# Mutating a nanobody against a YjbQ family protein

The target is a YjbQ family protein from Thermoprotei.

Target sequence: MPNVLEIPMKGEYDVYDITHEISKYAKENNVQNGIIIVYSKDPLVRFITIEYDADLLLDFKKLLSEIAGDNRFLKASILSPSITIPVINGRLELGSFQQIVVLDLNEREGTRKICFLAVEY

Starting nanobody, numbered sequentially along the chain: QVQLVESGGGLVRTGGSLRLSCAASGSSFSGYSFKWYRQAPGLQREWIATIGRSGRVLYASSVEGRFTGSRENEETVYLYLNNLEPEDTAVYYCEVGRYGKPPAYWGQGTQVTVSS

Predicted complex (target, then binder):
């Protein structure tokens, strides 16, 4: 799996469950014990860990608007531009039904670049 | 004992349609979400749809527009497979779970085979 994944996204709070791509990256790079860092340089692409449920994700969008109003860059500033996922015995250390979700705060559709880095120990 | 049973798989020609069912029993699944996955031989399991507690659905881009998920009640969900192609051939699995409440439960799967 390449170190950069390109994902077409619709903008306007579009979401993408990237958990399986992270698992695939760990497997293809033989990461048994370590961490995977997932990152984007796009200032309006962010990462959260959440249940991948449309109702909960709509509530999350509402929460962001309550905190930050309509300013997309302010919303981005309170979210993480990267996420670190431990790998133990070849498996991602995630909670039950927890997903790693890409949030697209861009206004228009486009291709988003997501970077993966593995650090083993 | 929680049981999760997928059904509705079968052999279908290219362009055909199937309806898959997933029925959970042995507990209350109020507040739980259902996920559909598939796995072709030699490939990793692929997420295809998540059906939330309200029945709203999120789809993988590979199936959006062709597959439709729905929720009949707290215990039963469907996946409608339309415009099937040979690359859709796989065992289709259902998972039911809730964030922060282990364990998540899996079925044994139902085979879908799409012929030319």
């Amino acid at each position: 799996m390449p170190n950069v994944l390109e994902i077409p996204m619709k903008g306007e709070y579009d979401v993408y469950d990237i958990t399986h791509e992270i698992s695939k990256y760990a497997k293809e790079n033989n990461v048994q014990n370590g961490i995977i860092i997932v990152y984007s340089k796009d200032p309006l692409v962010r990462f959260i860990t959440i249940e991948y449920d449309a109702d909960l994700l709509l509530d999350f969008k509402k929460l962001l608007s309550e905190i930050a109003g309509d300013n997309r860059f302010l919303k981005a500033s309170i979210l993480s531009p990267s996420i670190t996922i431990p790998v133990i015995n070849g498996r991602l250390e995630l909670g039950s039904f927890q997903q790693i979700v890409v949030l697209d705060l861009n206004e228009r559709e486009g291709t988003r670049k997501i970077c993966f880095l593995a650090v083993e120990y | 004992q929680v049981q999760l049973v997928e059904s509705g798989g079968g052999l279908v020609r290219t362009g055909g349609s199937l309806r898959l069912s997933c029925a959970a029993s042995g507990s209350s699944f109020s507040g739980y979400s259902f996920k559909w996955y598939r796995q072709a031989p030699g490939l990793q399991r692929e997420w295809i749809a998540t059906i939330g507690r309200s029945g709203r659905v999120l789809y993988a881009s590979s199936v959006e527009g062709r597959f439709t998920g729905s929720r009949e009640n707290e215990e039963t969900v469907y996946l409608y497979l339309n415009n099937l192609e040979p690359e859709d051939t796989a065992v289709y699995y259902c998972e039911v779970g809730r964030y922060g409440k282990p364990p998540a439960y899996w079925g044994q799967g139902t085979q879908v085979t799409v012929s030319s």

Every structure and change in binding here is computed rather than measured.

## L58→V

The nanobody's L58, in CDR2, rests against target Y52, D53 and A54. Is L58→V likely to harm binding?

Prediction: Yes, likely harmful compared with the starting design. The complex cannot be modelled reliably, but valine may be too short for this patch.

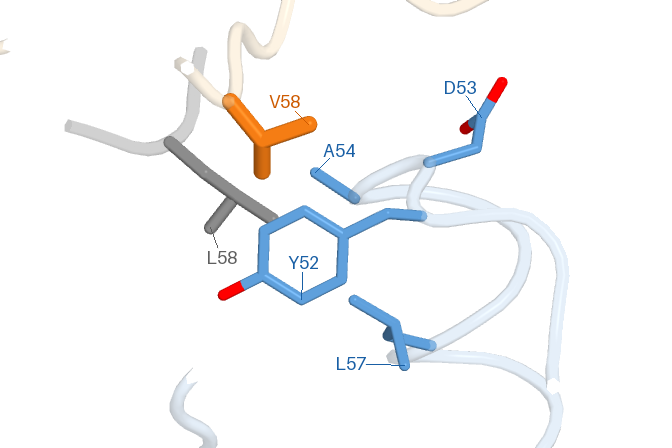
L58→V beside target Y52, D53 and A54, with the old side chain gray, the new one orange and target residues blue. Each close-up shows one of several predicted models, with close polar atoms joined by dashes; only those that persist from model to model count as bonds in the text.

## G52→R

G52, in CDR2, grazes target D53. True or false: G52→R strengthens binding.

Prediction: False; binding gets much weaker. No dependable pose emerges, and arginine probably lacks room here.

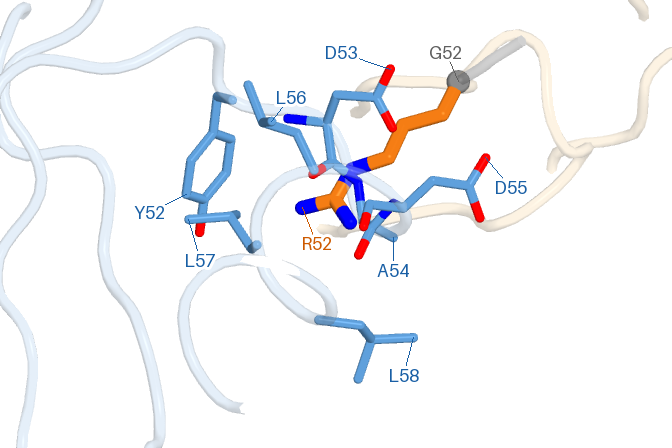
G52→R overlaid on the earlier pose, near target D53 and D55.

## K35→Y

K35, in CDR1, touches target F97 and hydrogen-bonds to target Q99. Does K35→Y bind more tightly than the running best?

Prediction: No, less tightly. The pose is uncertain, though a rigid, uncharged ring may be a poor substitute for lysine's flexible amine.

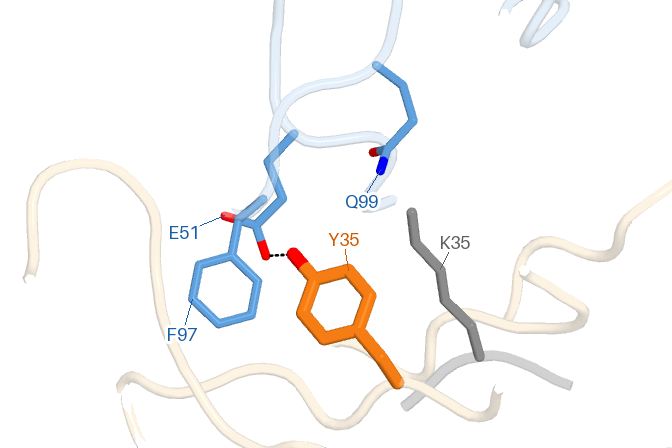
K35→Y with target E51, F97 and Q99.

## R98→D

R98, in CDR3, only brushes target F97. Would skipping R98→D mean missing a better binder?

Prediction: No; binding declines. There is no trustworthy pose, but added negative charge may be unwelcome near this acidic surface.

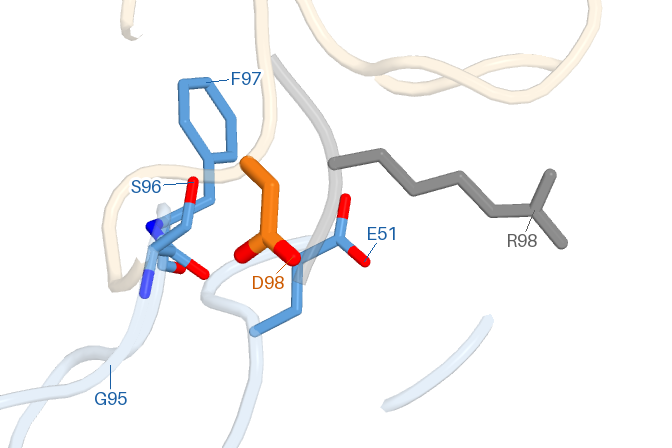
R98→D overlaid on the earlier pose, near target E51 and F97.

## G52→N, S54→G and L58→A

In CDR2, G52 skims target D53, S54 hydrogen-bonds to target D55, and L58 covers target Y52 through A54. Claim: this triple mutant beats the running best. Agree or disagree?

Prediction: Disagree; it binds far worse. It has no reliable pose. Losing a hydroxyl and a hydrophobic contact could both matter, but the mutations' effects are inseparable.

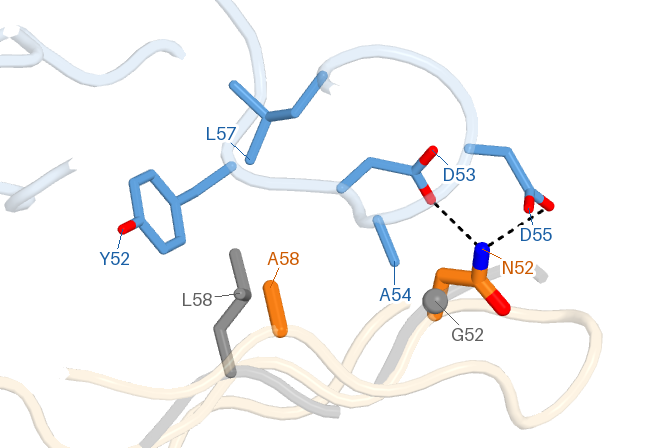
L58→A and G52→N with target Y52, D53 and A54.

## G52→I, R98→Y and P102→G

G52 and R98 lightly touch target D53 and F97, respectively, while CDR3's P102 makes no lasting contact. Where does this variant land relative to the running best?

Prediction: Far below it. The binding mode is unresolved. Crowding at nanobody position 52 is plausible, though any of the three could contribute.

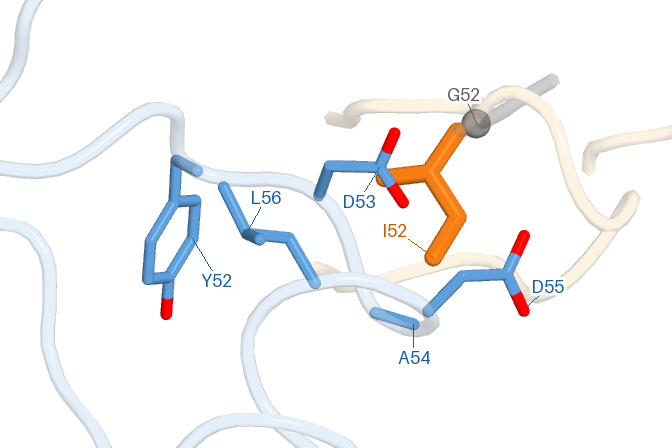
G52→I overlaid on the earlier pose, near target Y52, D53 and D55.

## E95→L, Y99→W and P103→E

In CDR3, E95 lies against target F97, Y99 meets target E51 and Q98, and P103 has no stable contact. Are these mutations likely to harm binding?

Prediction: No, likely beneficial, and this becomes the running best. L95 keeps the contact with target F97, W99 touches target E51 and L56 and makes a backbone hydrogen bond with E51, and E103 stays unengaged. Leucine should suit an aromatic neighbour better than glutamate, but no single mutation can take the credit.

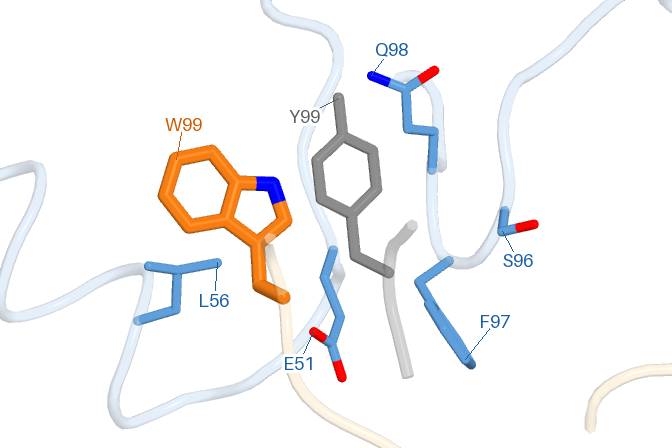
Y99→W with target E51, L56 and Q98.

## G97→R

CDR3's G97 has no persistent target contact. True or false: G97→R strengthens binding.

Prediction: True, binding improves, and the mutation carries forward. R97 lies against target E51 and F97 and forms a salt bridge with E51, which probably explains the gain. The nanobody's S33 shifts its hydrogen bond from target E51 to D53.

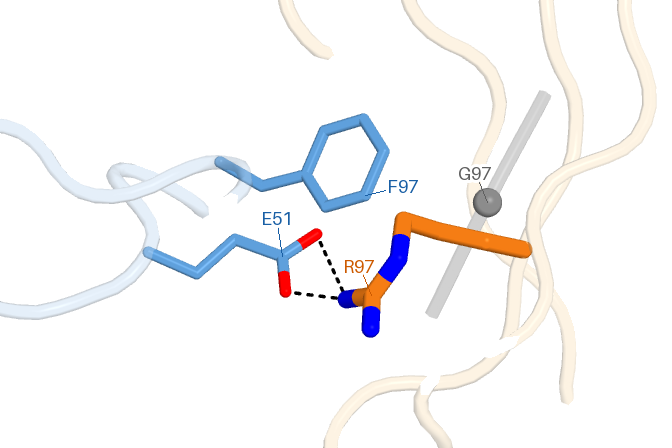
G97→R with target E51 and F97.

## G31→N

G31, in CDR1, makes no regular contact with the target. Does G31→N bind more tightly than the running best?

Prediction: Yes, more tightly, so it joins the running best. N31 makes no lasting contact either. Elsewhere, the nanobody's W99 and W106 gain contacts with target D55 and F97, respectively, while its S33 and R53 lose some. The contacts offer no clear explanation.

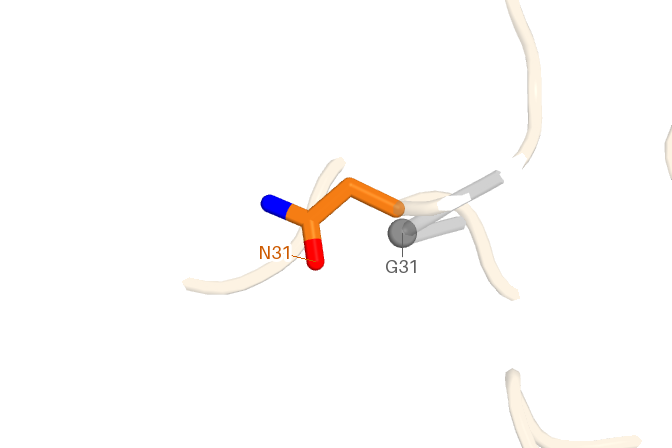
G31→N, with no target residue close enough to draw.

## R98→K

The nanobody's R98 now has no consistent target contact. Would skipping R98→K mean missing a better binder?

Prediction: No, it binds about the same, and R98 stays. Lysine is equally unengaged. Given the aspartate result, charge may matter more here than shape.

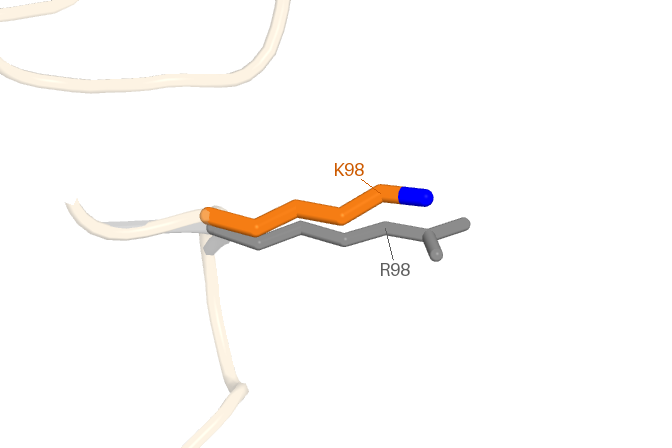
R98→K, with no target residue near enough to show.

## R97→S

The nanobody's R97 touches target F97 and pairs with target E51. Claim: R97→S beats the running best. Agree or disagree?

Prediction: Disagree; it binds worse. Serine only just reaches target E51. The nanobody's S33 regains its hydrogen bond there, but apparently cannot replace arginine's salt bridge and packing.

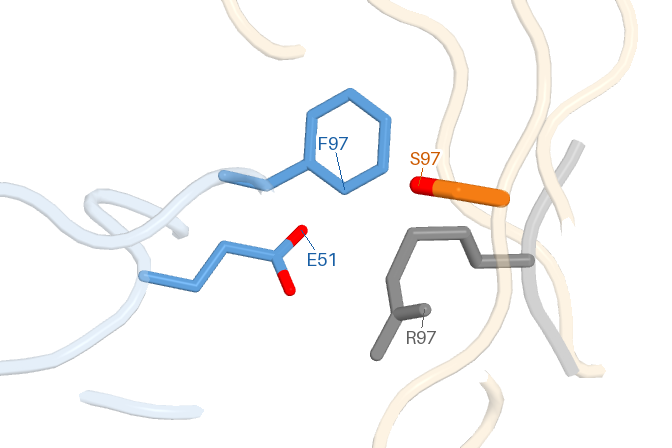
R97→S with target E51 and F97.

## R56→N

R56, in CDR2, contacts target A54 and forms a salt bridge with target D55. Where does R56→N land relative to the running best?

Prediction: Below it. Short, neutral asparagine merely grazes both residues, and the missing charge pair is the likely cost.

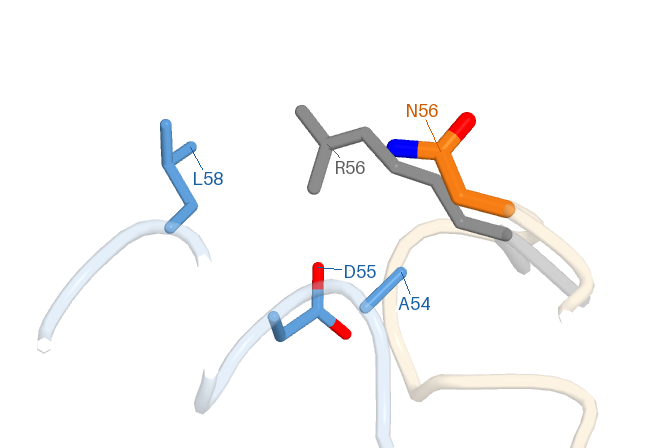
R56→N with target A54, D55 and L58.

## T50→P

T50, in CDR2, hydrogen-bonds to the backbone of target Y52 and touches target D53. Is T50→P likely to harm binding?

Prediction: Yes, likely very harmful. Proline touches target Y52 but cannot donate a hydrogen bond, and it may distort the nanobody's strand. The nanobody's S54 also loses its backbone hydrogen bond with target D55.

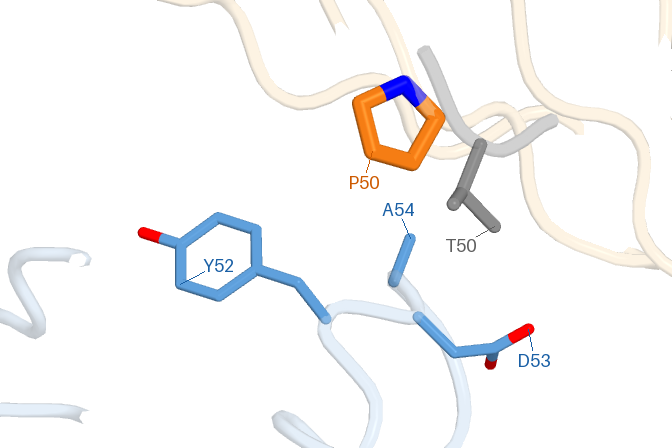
T50→P with target Y52, D53 and A54.

## S33→W, L58→M and L95→V

The nanobody's S33 brushes target E51 and D53, its L58 covers target Y52 through A54, and its L95 meets target F97. True or false: these mutations together strengthen binding.

Prediction: False; binding gets much weaker. W33 presses against target E51, M58 adds target L57 to leucine's contacts, and V95 still meets target F97. Tryptophan may crowd the acidic loop, but the contacts do not identify a culprit.

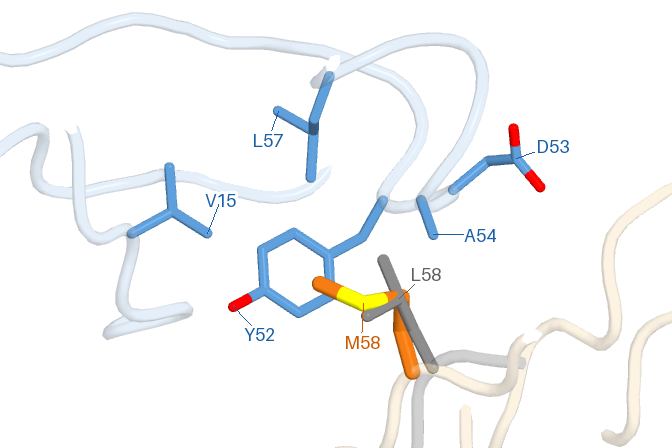
L58→M with target Y52, D53, A54 and L57.

## G52→Q

The nanobody's G52 sits at the fringe of target D53 and D55. Does G52→Q bind more tightly than the running best?

Prediction: No, less tightly. Glutamine hydrogen-bonds to target D53 and the A54 backbone, yet the nanobody loses contacts at K35, T50 and R53. Making room for a side chain seems to cost more than the new bonds return.

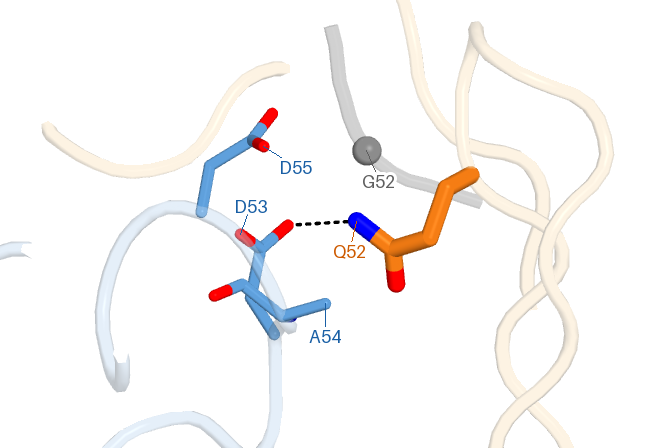
G52→Q with target D53, A54 and D55.

## T50→W, L58→F and R97→W

The nanobody's T50 hydrogen-bonds to target Y52, its L58 rests on target Y52 through A54, and its R97 pairs with target E51. Would skipping this triple mutant mean missing a better binder?

Prediction: No; binding declines sharply. No credible pose is found. The three aromatics add bulk and remove a hydroxyl and a charge, and any of that could be responsible.

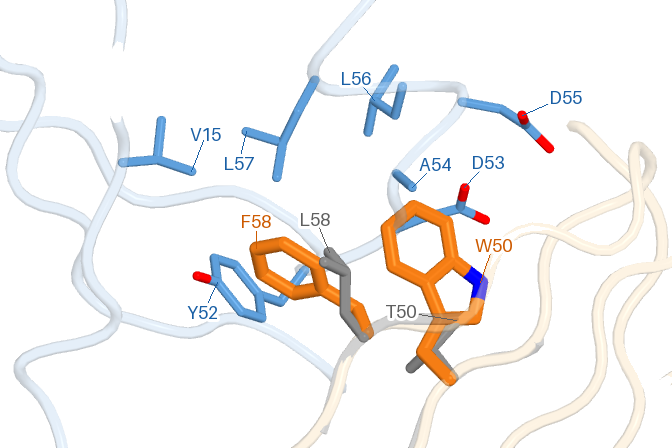
L58→F and T50→W overlaid on the earlier pose, near target Y52, D53 and A54.

## L58→M

The nanobody's L58 leans on target Y52, D53 and A54. Claim: L58→M alone beats the running best. Agree or disagree?

Prediction: Disagree; it's about equal, and leucine stays. Similarly sized methionine covers the same residues, although the nanobody's T50 loses its hydrogen bond. This suggests that the earlier drop with S33→W and L95→V owed more to one or both of those mutations.

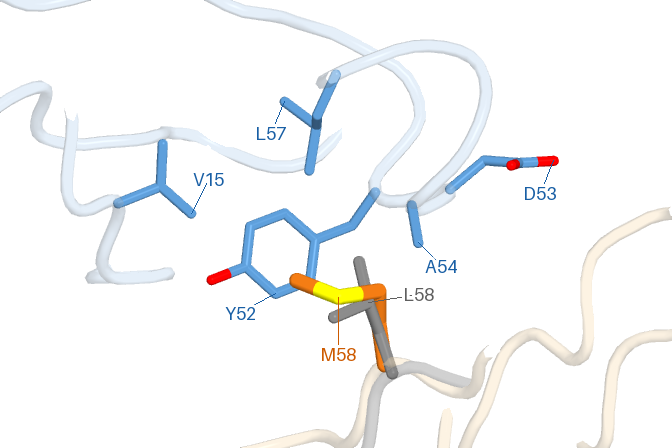
L58→M with target Y52, D53 and A54.

## R97→Y

The nanobody's R97 spans target E51 and F97, forming a salt bridge with E51. Where does R97→Y land relative to the running best?

Prediction: Below it. Tyrosine touches both residues but forms no salt bridge, suggesting that packing alone cannot replace the positive charge.

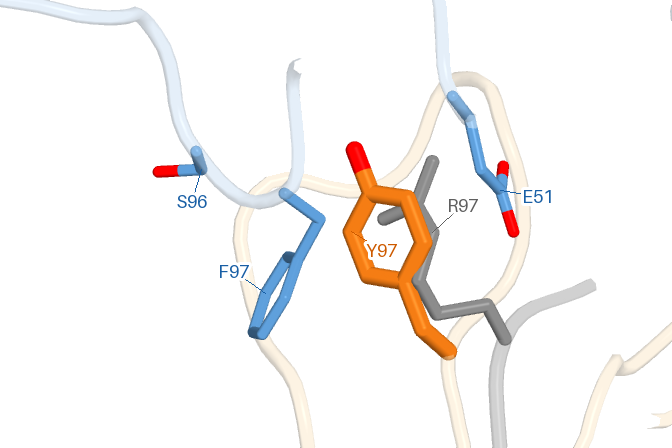
R97→Y with target E51, S96 and F97.

## L58→Y

The nanobody's L58 sits against target Y52, D53 and A54. Is L58→Y likely to harm binding?

Prediction: Yes, likely harmful. Tyrosine additionally reaches target V15 and L57, while the nanobody's T50 loses its hydrogen bond. Methionine loses that bond without penalty, so the ring's bulk or polarity is the likelier problem.

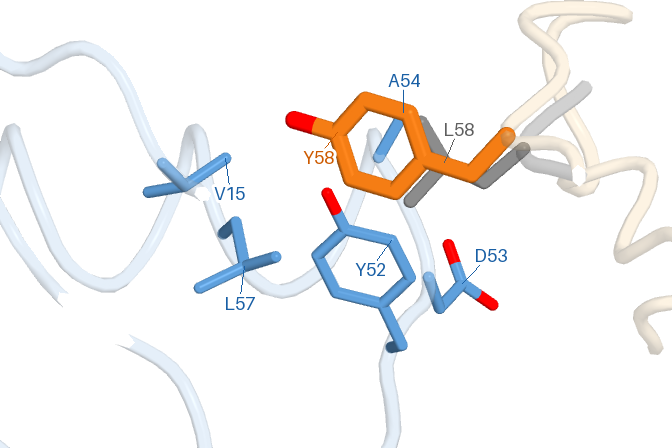
L58→Y with target V15, Y52, D53 and L57.

## The best design

The overall best carries G31→N, E95→L, G97→R, Y99→W and P103→E. It is predicted to bind far better than the starting nanobody, with a confidently modelled interface.

Final sequence: QVQLVESGGGLVRTGGSLRLSCAASGSSFSNYSFKWYRQAPGLQREWIATIGRSGRVLYASSVEGRFTGSRENEETVYLYLNNLEPEDTAVYYCLVRRWGKPEAYWGQGTQVTVSS

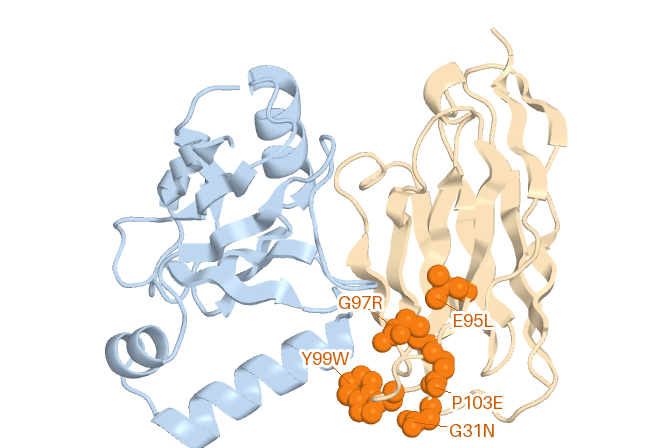
The final complex, with the target pale blue, the nanobody pale orange and side chains that differ from the start as orange spheres.

## What this target wants

The predictions favor positive charge facing the target's acidic stretch from E51 to D55. The nanobody's R97 and K35 pair with target E51, and its R56 with target D55. Small hydroxyl side chains complete the polar network, with nanobody T50 bonding to the target's Y52 backbone and nanobody S54 to target D55.

They also favor hydrophobic cover. Target F97 is surrounded by nanobody residues including Y37, L95, A104 and W106, while nanobody W99 lies against target D55 and L56, although L95 and W99 are only tested as part of a group. Nanobody position 58 prefers a medium-sized nonpolar side chain, leucine or methionine, over valine or tyrosine.

In the nanobody, the predictions argue against replacing G52, putting proline at 50 or aspartate at 98, and giving up the positive charge at 35, 56 or 97. Extra contacts alone do not guarantee better predicted binding.